Nanobody designs against S100-A4

Target, protein S100-A4 from birds (Neognathae): MACPLEQALAVMVTTFHKYSGKEGDKYKLSKAELKELLNKELPIFGSKQMDEVEFKRLVNDLDHNKDSEVDFKEYACFLACITMGFNEFFKDGPTKQPRKK

Starting binder, a nanobody (VHH) of 122 residues: QVQLQESGGGLVQAGGSLRLSCAASGTSFRIIIDGWYRQAPGKEREFVATIDSGGNIRYADSVKGRFTISRDNAKNTVYLQMNSLKPEDTAVYYCAVLALILKGRFRLETYWGQGTQVTVSS

Predicted complex (target, then binder):
Amino acid sequence: MACPLEQALAVMVTTFHKYSGKEGDKYKLSKAELKELLNKELPIFGSKQMDEVEFKRLVNDLDHNKDSEVDFKEYACFLACITMGFNEFFKDGPTKQPRKK
Amino acid sequence: QVQLQESGGGLVQAGGSLRLSCAASGTSFRIIIDGWYRQAPGKEREFVATIDSGGNIRYADSVKGRFTISRDNAKNTVYLQMNSLKPEDTAVYYCAVLALILKGRFRLETYWGQGTQVTVSS
């Protein structure tokens, strides 16, 4: 029986591939694939929470190599940033002024 | 950047109600989590409630059933409806947000309000 943290890591990886395999480069997320991933798996970042201009800005920022798609490294970095932000709210809220990242 | 302005605090008798508001303003940001925290004199700040942009809500056990957090997305404002107030709820209440900054490189940053005093008399 896999440990919960190992299961979480596996879910992160399998979630990426669930959406990246639908069109175009099967190992990168297109804008449409990322939007679907966010809407279904991370709805706090989904299109119901962002307008199309804001979403385009998010995608452009995640796309560090500027190929208009999001590779696994960029996706993993995004999840890490989210996790660090959520950790600030886990205990008694943010403990100090955030450093810019 | 993001500025937070709390309002709605004050003095109230035990059993009474107050509604706190926290309005966020600024440019090129999206609020991901709104939170309310409180700090009584001589004590550490403690969690009260959070609401994320998807509508998921958490409460501290001490306020569950009495406090309700809600958000008006059009106004970028979070509310804390506090009912059945007890003297133990006396504290400075702080609004905090986790915001996605949409200008420049991707950033998730936290912002705090200045705090609003809530005093519950017996």
């Amino acid at each position: 029986m896999a440990c919960p943290l190992e299961q979480a890591l596996a879910v992160m990886v399998t979630t990426f591939h669930k959406y990246s395999g639908k069109e175009g480069d099967k190992y990168k997320l297109s804008k449409a694939e990322l939007k679907e991933l966010l809407n279904k798996e991370l709805p706090i970042f989904g299109s119901k929470q962002m307008d199309e201009v804001e979403f385009k800005r998010l995608v452009n920022d995640l796309d560090h190599n500027k190929d208009s798609e999001v590779d696994f490294k960029e996706y993993a970095c995004f999840l890490a940033c989210i996790t660090m932000g959520f950790n600030e709210f886990f205990k008694d809220g943010p403990t100090k002024q955030p450093r810019k990242k | 950047q993001v500025q937070l302005q709390e309002s709605g605090g004050g003095l109230v008798q035990a059993g009474g109600s107050l509604r706190l508001s926290c309005a966020a303003s600024g440019t090129s940001f999206r609020i991901i989590i709104d939170g309310w925290y409180r700090q009584a004199p001589g004590k550490e700040r403690e969690f009260v409630a959070t609401i994320d942009s998807g509508g998921n809500i958490r409460y501290a056990d001490s306020v569950k059933g009495r406090f309700t957090i809600s958000r008006d997305n059009a106004k970028n404002t979070v509310y804390l409806q506090m009912n059945s107030l007890k003297p133990e709820d006396t504290a400075v209440y702080y609004c905090a947000v986790l915001a996605l900054i949409l200008k420049g490189r991707f950033r998730l940053e936290t912002y705090w309000g200045q705090g609003t005093q809530v005093t519950v008399s017996s």

The site was a largely hydrophobic surface formed by target helix residues L58, F78, G85, F86 and F89 and loop residues I44 and F45. Target Q49, E54 and D61 lay along its edges, as did the D92–P94 loop. The starting binder met it with all three CDRs and part of its framework. Numbering is sequential along each chain and follows no antibody scheme.

All structures and changes in binding described here were computed, and none was measured in the lab. Each candidate was made from the best design so far, called the template, and compared with it. Replacements always refer to the binder.

1. The candidate with R30→Y, G35→N and S53→T ranked far worse. In the template, R30 in CDR1 lay against target Q49 and hydrogen-bonded to its backbone, G35 grazed target F89, and S53 in CDR2 rested on target I44. The candidate had no reliable pose from which to read new contacts. Giving G35 a side chain may have crowded the interface, but any of the three replacements could have been responsible. The starting design remained the template.

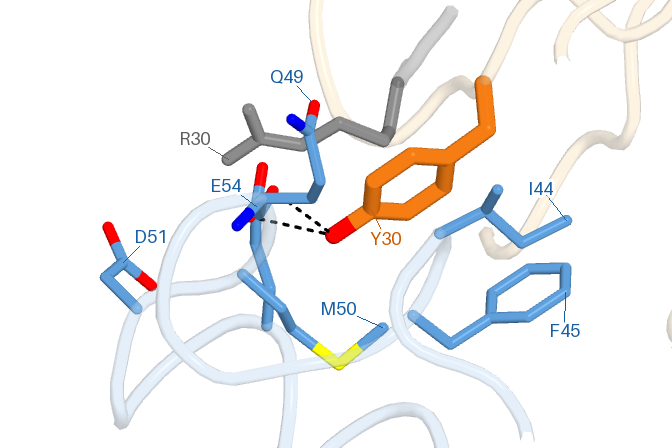
Binder R30→Y, with the old side chain in gray, the new one in orange and target residues, including Q49, M50 and E54, in blue. Here and below, any dashes link polar atoms that lie close in one sampled model; only those that persist from model to model count as bonds in the text.

2. I57→P in CDR2 was predicted to be harmless. Neither isoleucine nor proline made steady contact with the target, which probably explains the tolerance, although binder T110 lost its contact with target P94. With nothing gained, the replacement was not kept.

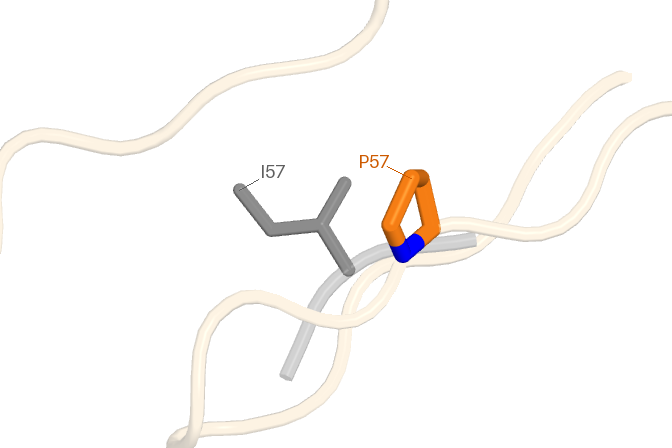
Binder I57→P, with no target residue near enough to be drawn.

3. Together, I33→D, L102→E and E109→M gave a predicted loss. I33 in CDR1 had packed against target F86 and F89, and L102 in CDR3 against target E54, while E109 had no steady partner. No dependable pose emerged. An aspartate among aromatic rings and a glutamate beside another glutamate are both plausible liabilities, though neither was tested alone. All three were discarded.

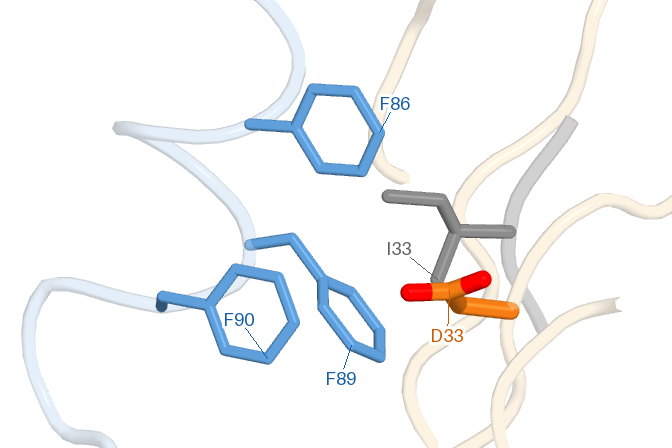
Binder I33→D beside target F86, F89 and F90.

4. S53→N with G104→A ranked about level with the template. Asparagine kept the serine's contact with target I44, added a hydrogen bond to its backbone and reached target Q49. Position 104 in CDR3 stayed clear of the target. Elsewhere, binder L100 gained target M50 while R30 stopped packing on target Q49, so gains and losses may have offset each other. The template was unchanged.

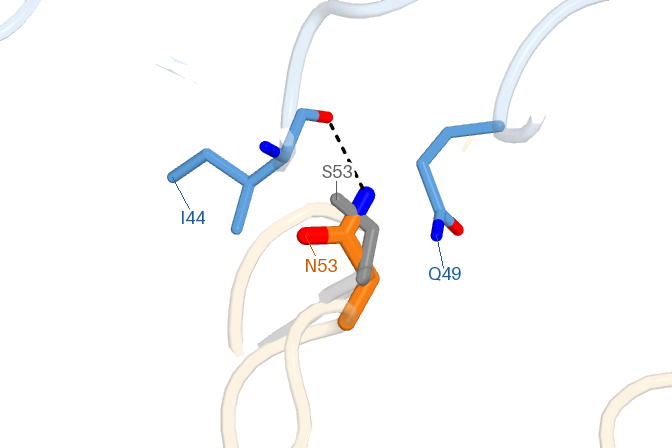
Binder S53→N beside target I44 and Q49.

5. R105→P in CDR3 left predicted binding essentially unchanged. Arginine only brushed target D61, and proline did the same. In this pose the positive charge apparently contributed little, despite the nearby acid. The proline was not carried forward.

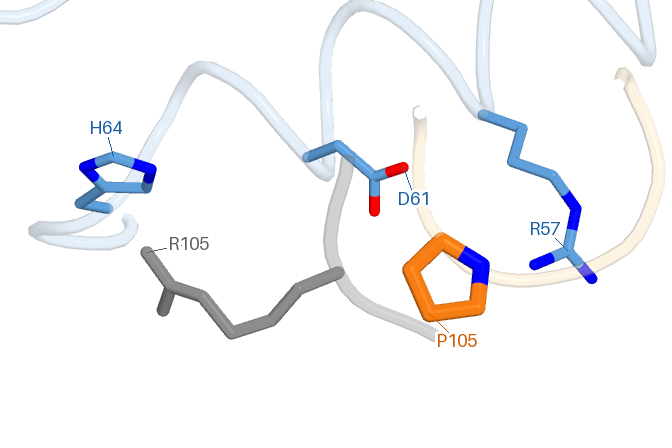
Binder R105→P near target R57, D61 and H64.

6. The pair R30→Q and T110→L ranked neither better nor worse. Glutamine gave up the arginine's contacts with target Q49 and lay against target E54, while leucine at CDR3 position 110 exchanged target P94 for E88 and F89. The pose shifted: binder I33 reached target F90 and framework E44 formed a salt bridge with target K96, but framework Y37 stopped packing on target F89 and D92. This looked like an alternative fit of similar quality, and it was not adopted.

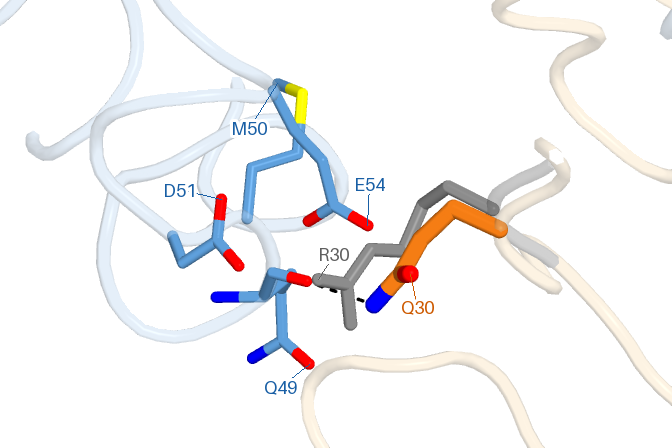
Binder R30→Q near target Q49, M50 and E54.

7. I32→L in CDR1 was predicted to be harmless. Isoleucine had packed against target I44, F45 and F86, whereas leucine retained only F45. The narrower contact carried no evident cost, suggesting that the exact fit here mattered little. The template kept its isoleucine.

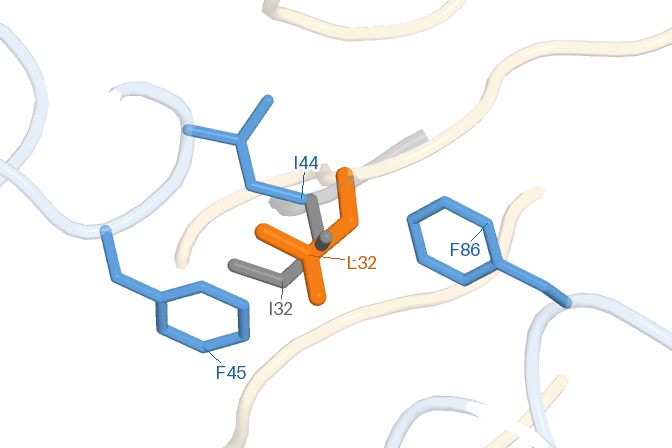
Binder I32→L beside target I44, F45 and F86.

8. Combining I32→K, N56→T and R105→D produced no clear predicted gain or loss. Lysine left the hydrophobic cluster and only skimmed target I44. Position 56 in CDR2 remained out of contact, and aspartate 105 brushed target D61 as arginine had, despite the reversed charge. The pose moved, and binder R30 lost its hold on target Q49. The contacts do not explain why these losses were tolerated, but I32 again appeared dispensable. None of the replacements was retained.

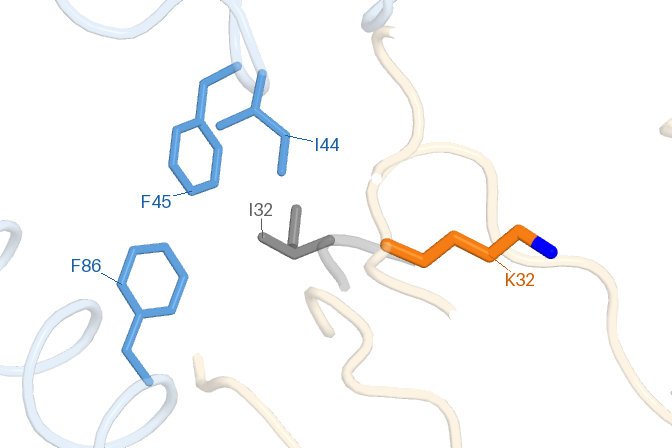
Binder I32→K near target I44, F45 and F86.

9. With S53→L and L98→I, predicted binding was much weaker. S53 had touched target I44, and L98 in CDR3 had sat against target G85, F86 and F89. The candidate could not be placed with confidence. Isoleucine branches closer to the backbone than leucine and may have fitted poorly over the glycine. Alternatively, position 53 may have accepted the polar asparagine of candidate 4 but not a similarly sized hydrophobe. Both replacements were dropped.

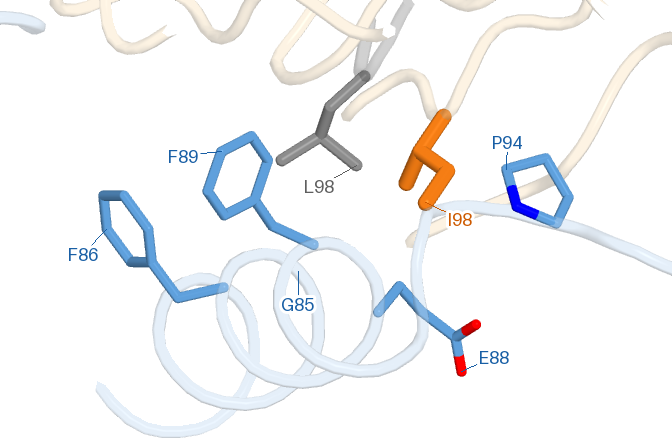
Binder L98→I near target G85, F86 and F89.

10. G54→Y and L108→F were jointly predicted to be harmful. G54 in CDR2 had lain just within reach of target I44, and L108 in CDR3 had lightly touched target C81 and I82. The new pose was too uncertain to interpret. One or both aromatic rings may have needed more room than these positions offered. The template stayed as it was.

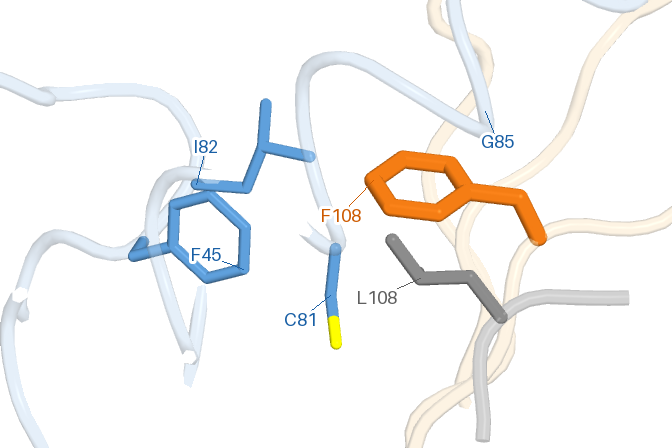
Binder L108→F near target F45, C81, I82 and G85.

11. L102→K with T110→Y brought a large predicted loss. The original residues had packed against target E54 and P94 respectively, and the candidate had no convincing pose. Lysine might have been expected to pair with target E54, yet both charges tried at position 102 had now appeared in weaker candidates. That hinted at a preference for an uncharged side chain, though tyrosine could also have been too bulky where leucine had been tolerated at 110. Neither replacement was kept.

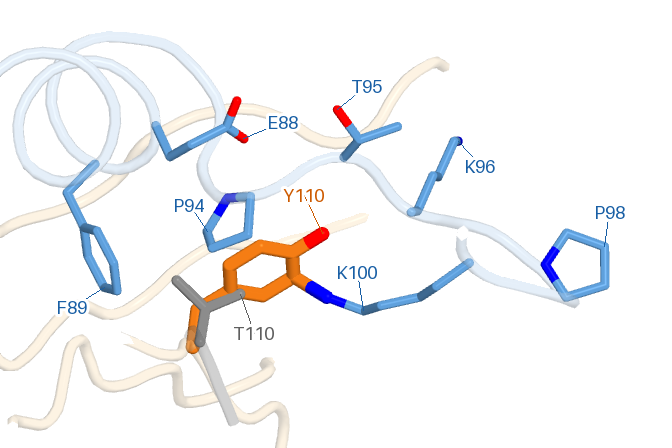
Binder T110→Y near target E88, F89, P94 and K96.

12. D52→W in CDR2 ranked about the same as the template. Aspartate had made only glancing contact with target I44, while tryptophan packed against target F86. There was evidently room for a large ring, but the contacts do not show why it brought no benefit. The starting design was still the template.

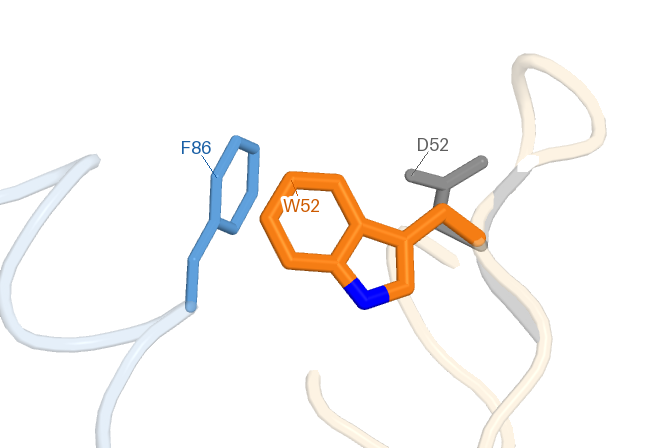
Binder D52→W beside target F86, with the old binder laid onto the new pose.

13. F106→L in CDR3 was predicted to be neutral. Like phenylalanine, leucine packed against target L58, D61 and F78, and the binder backbone kept its hydrogen bond to D61. This pocket seemed to accept hydrophobic bulk without requiring an aromatic ring. Phenylalanine was retained.

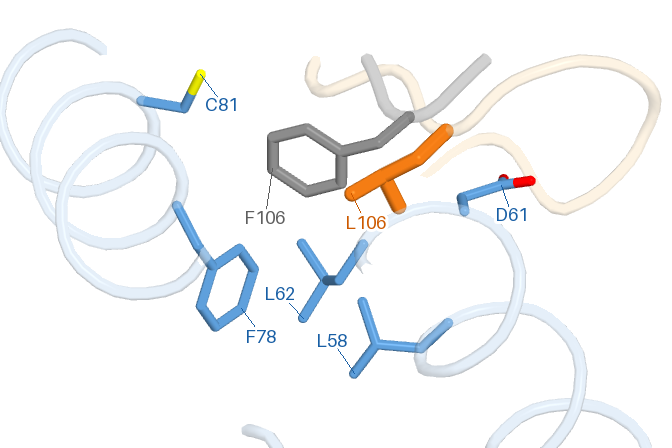
Binder F106→L among target L58, D61, F78 and C81.

14. R58→M in CDR2 ranked better. Arginine had scarcely reached target F89, whereas methionine packed against target F90. A flexible, uncharged side chain probably suited this aromatic patch better. The pose shifted too: binder I33 also met target F90, and in the framework R45 formed a salt bridge with target D92 while F47 made a backbone-to-backbone hydrogen bond with it. Binder R30, Y37 and S53 lost some packing. As the only replacement, M58 could be credited with the predicted gain, and this candidate became the template.

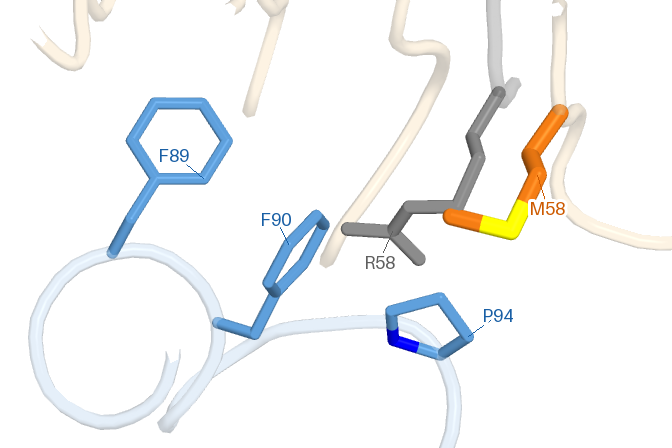
Binder R58→M near target F89, F90 and P94.

15. Adding F29→Y, G54→V and R105→H gave a predicted gain. Position 29 in CDR1 had no steady target contact with either ring. Valine packed against target P43 and I44, where glycine had offered almost nothing. Histidine only grazed target D61, giving up a salt bridge that R105 made in the new template, and binder F47 lost its hydrogen bond to target D92. Valine, far more compact than the tyrosine of candidate 10, was the likeliest contributor, but it was not tested alone. All three passed into the template.

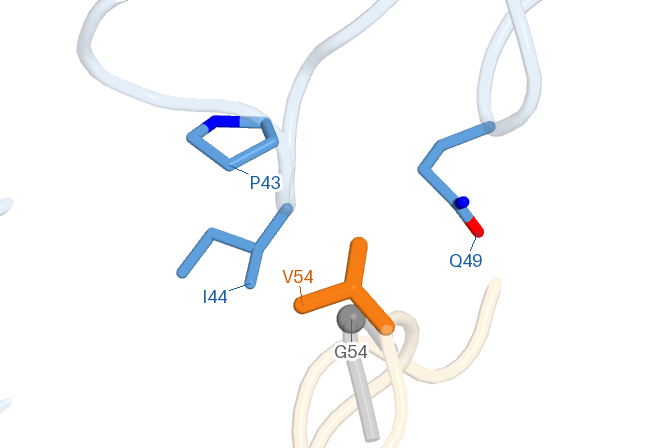
Binder G54→V beside target P43, I44 and Q49.

16. With N56→R and L100→Q, predicted binding was stronger. Arginine came just within reach of target P43 and I44, where asparagine had no steady contact. In CDR3, L100 had packed against target M50 in this template, while glutamine only brushed target F45 and M50. These light contacts did not explain the result, which may have come from the neighbors settling: binder V54 gained target Q49, F106 gained target F45 and L108 gained target F86, although S53 lost its hydrogen bond to target I44. Both replacements were kept.

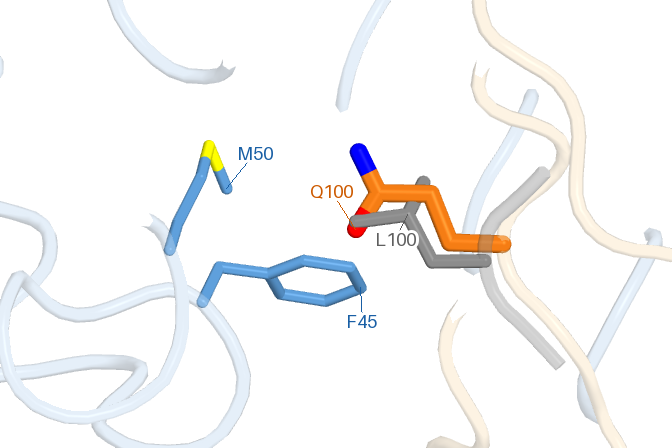
Binder L100→Q near target F45 and M50.

Candidate 16 was the best overall, carrying F29→Y, G54→V, N56→R, R58→M, L100→Q and R105→H. It ranked far better than the start, although its predicted interface was only moderately confident.

Final binder: QVQLQESGGGLVQAGGSLRLSCAASGTSYRIIIDGWYRQAPGKEREFVATIDSVGRIMYADSVKGRFTISRDNAKNTVYLQMNSLKPEDTAVYYCAVLAQILKGHFRLETYWGQGTQVTVSS

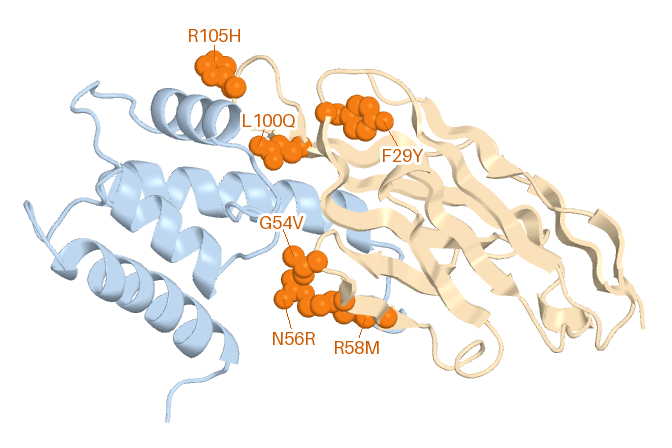
The whole final complex, with the target in pale blue, the binder in pale orange and the side chains that differ from the start as orange spheres.

The predictions favored hydrophobic side chains across the center of the site. In the final model, binder L98 and L108 covered target G85 and F86, I33 lay against target F89 and F90, and F106 filled the pocket formed by target F45, L58, F78, C81 and I82. Leucine had served about as well at 106 in the starting design. The best-supported improvement was methionine in place of arginine at binder position 58, where it first met target F90 and finally rested on target P94. A compact hydrophobe at binder position 54, against target P43 and I44, was also favored, though only in combination.

Polar contacts lined the rim. Binder R30 bonded to the backbone of target I44 and Q49 and paired with target E54, H105 and the backbone of F106 bonded to target D61, and framework E44 paired with target K96 and R99. Even so, binder positions 30 and 105 tolerated substitution, as did 32, 52 and 57, and an added contact did not by itself improve the ranking.

The predictions argued for caution with an acid at binder position 33, either charge at 102, isoleucine at 98, asparagine at 35, threonine or leucine at 53, and aromatic rings at 30, 54, 108 or 110. Each appeared only alongside other replacements, so these remain suspects. Overall, the modelled target favored moderately sized hydrophobic side chains on its aromatic surface, with charged groups kept to the edges.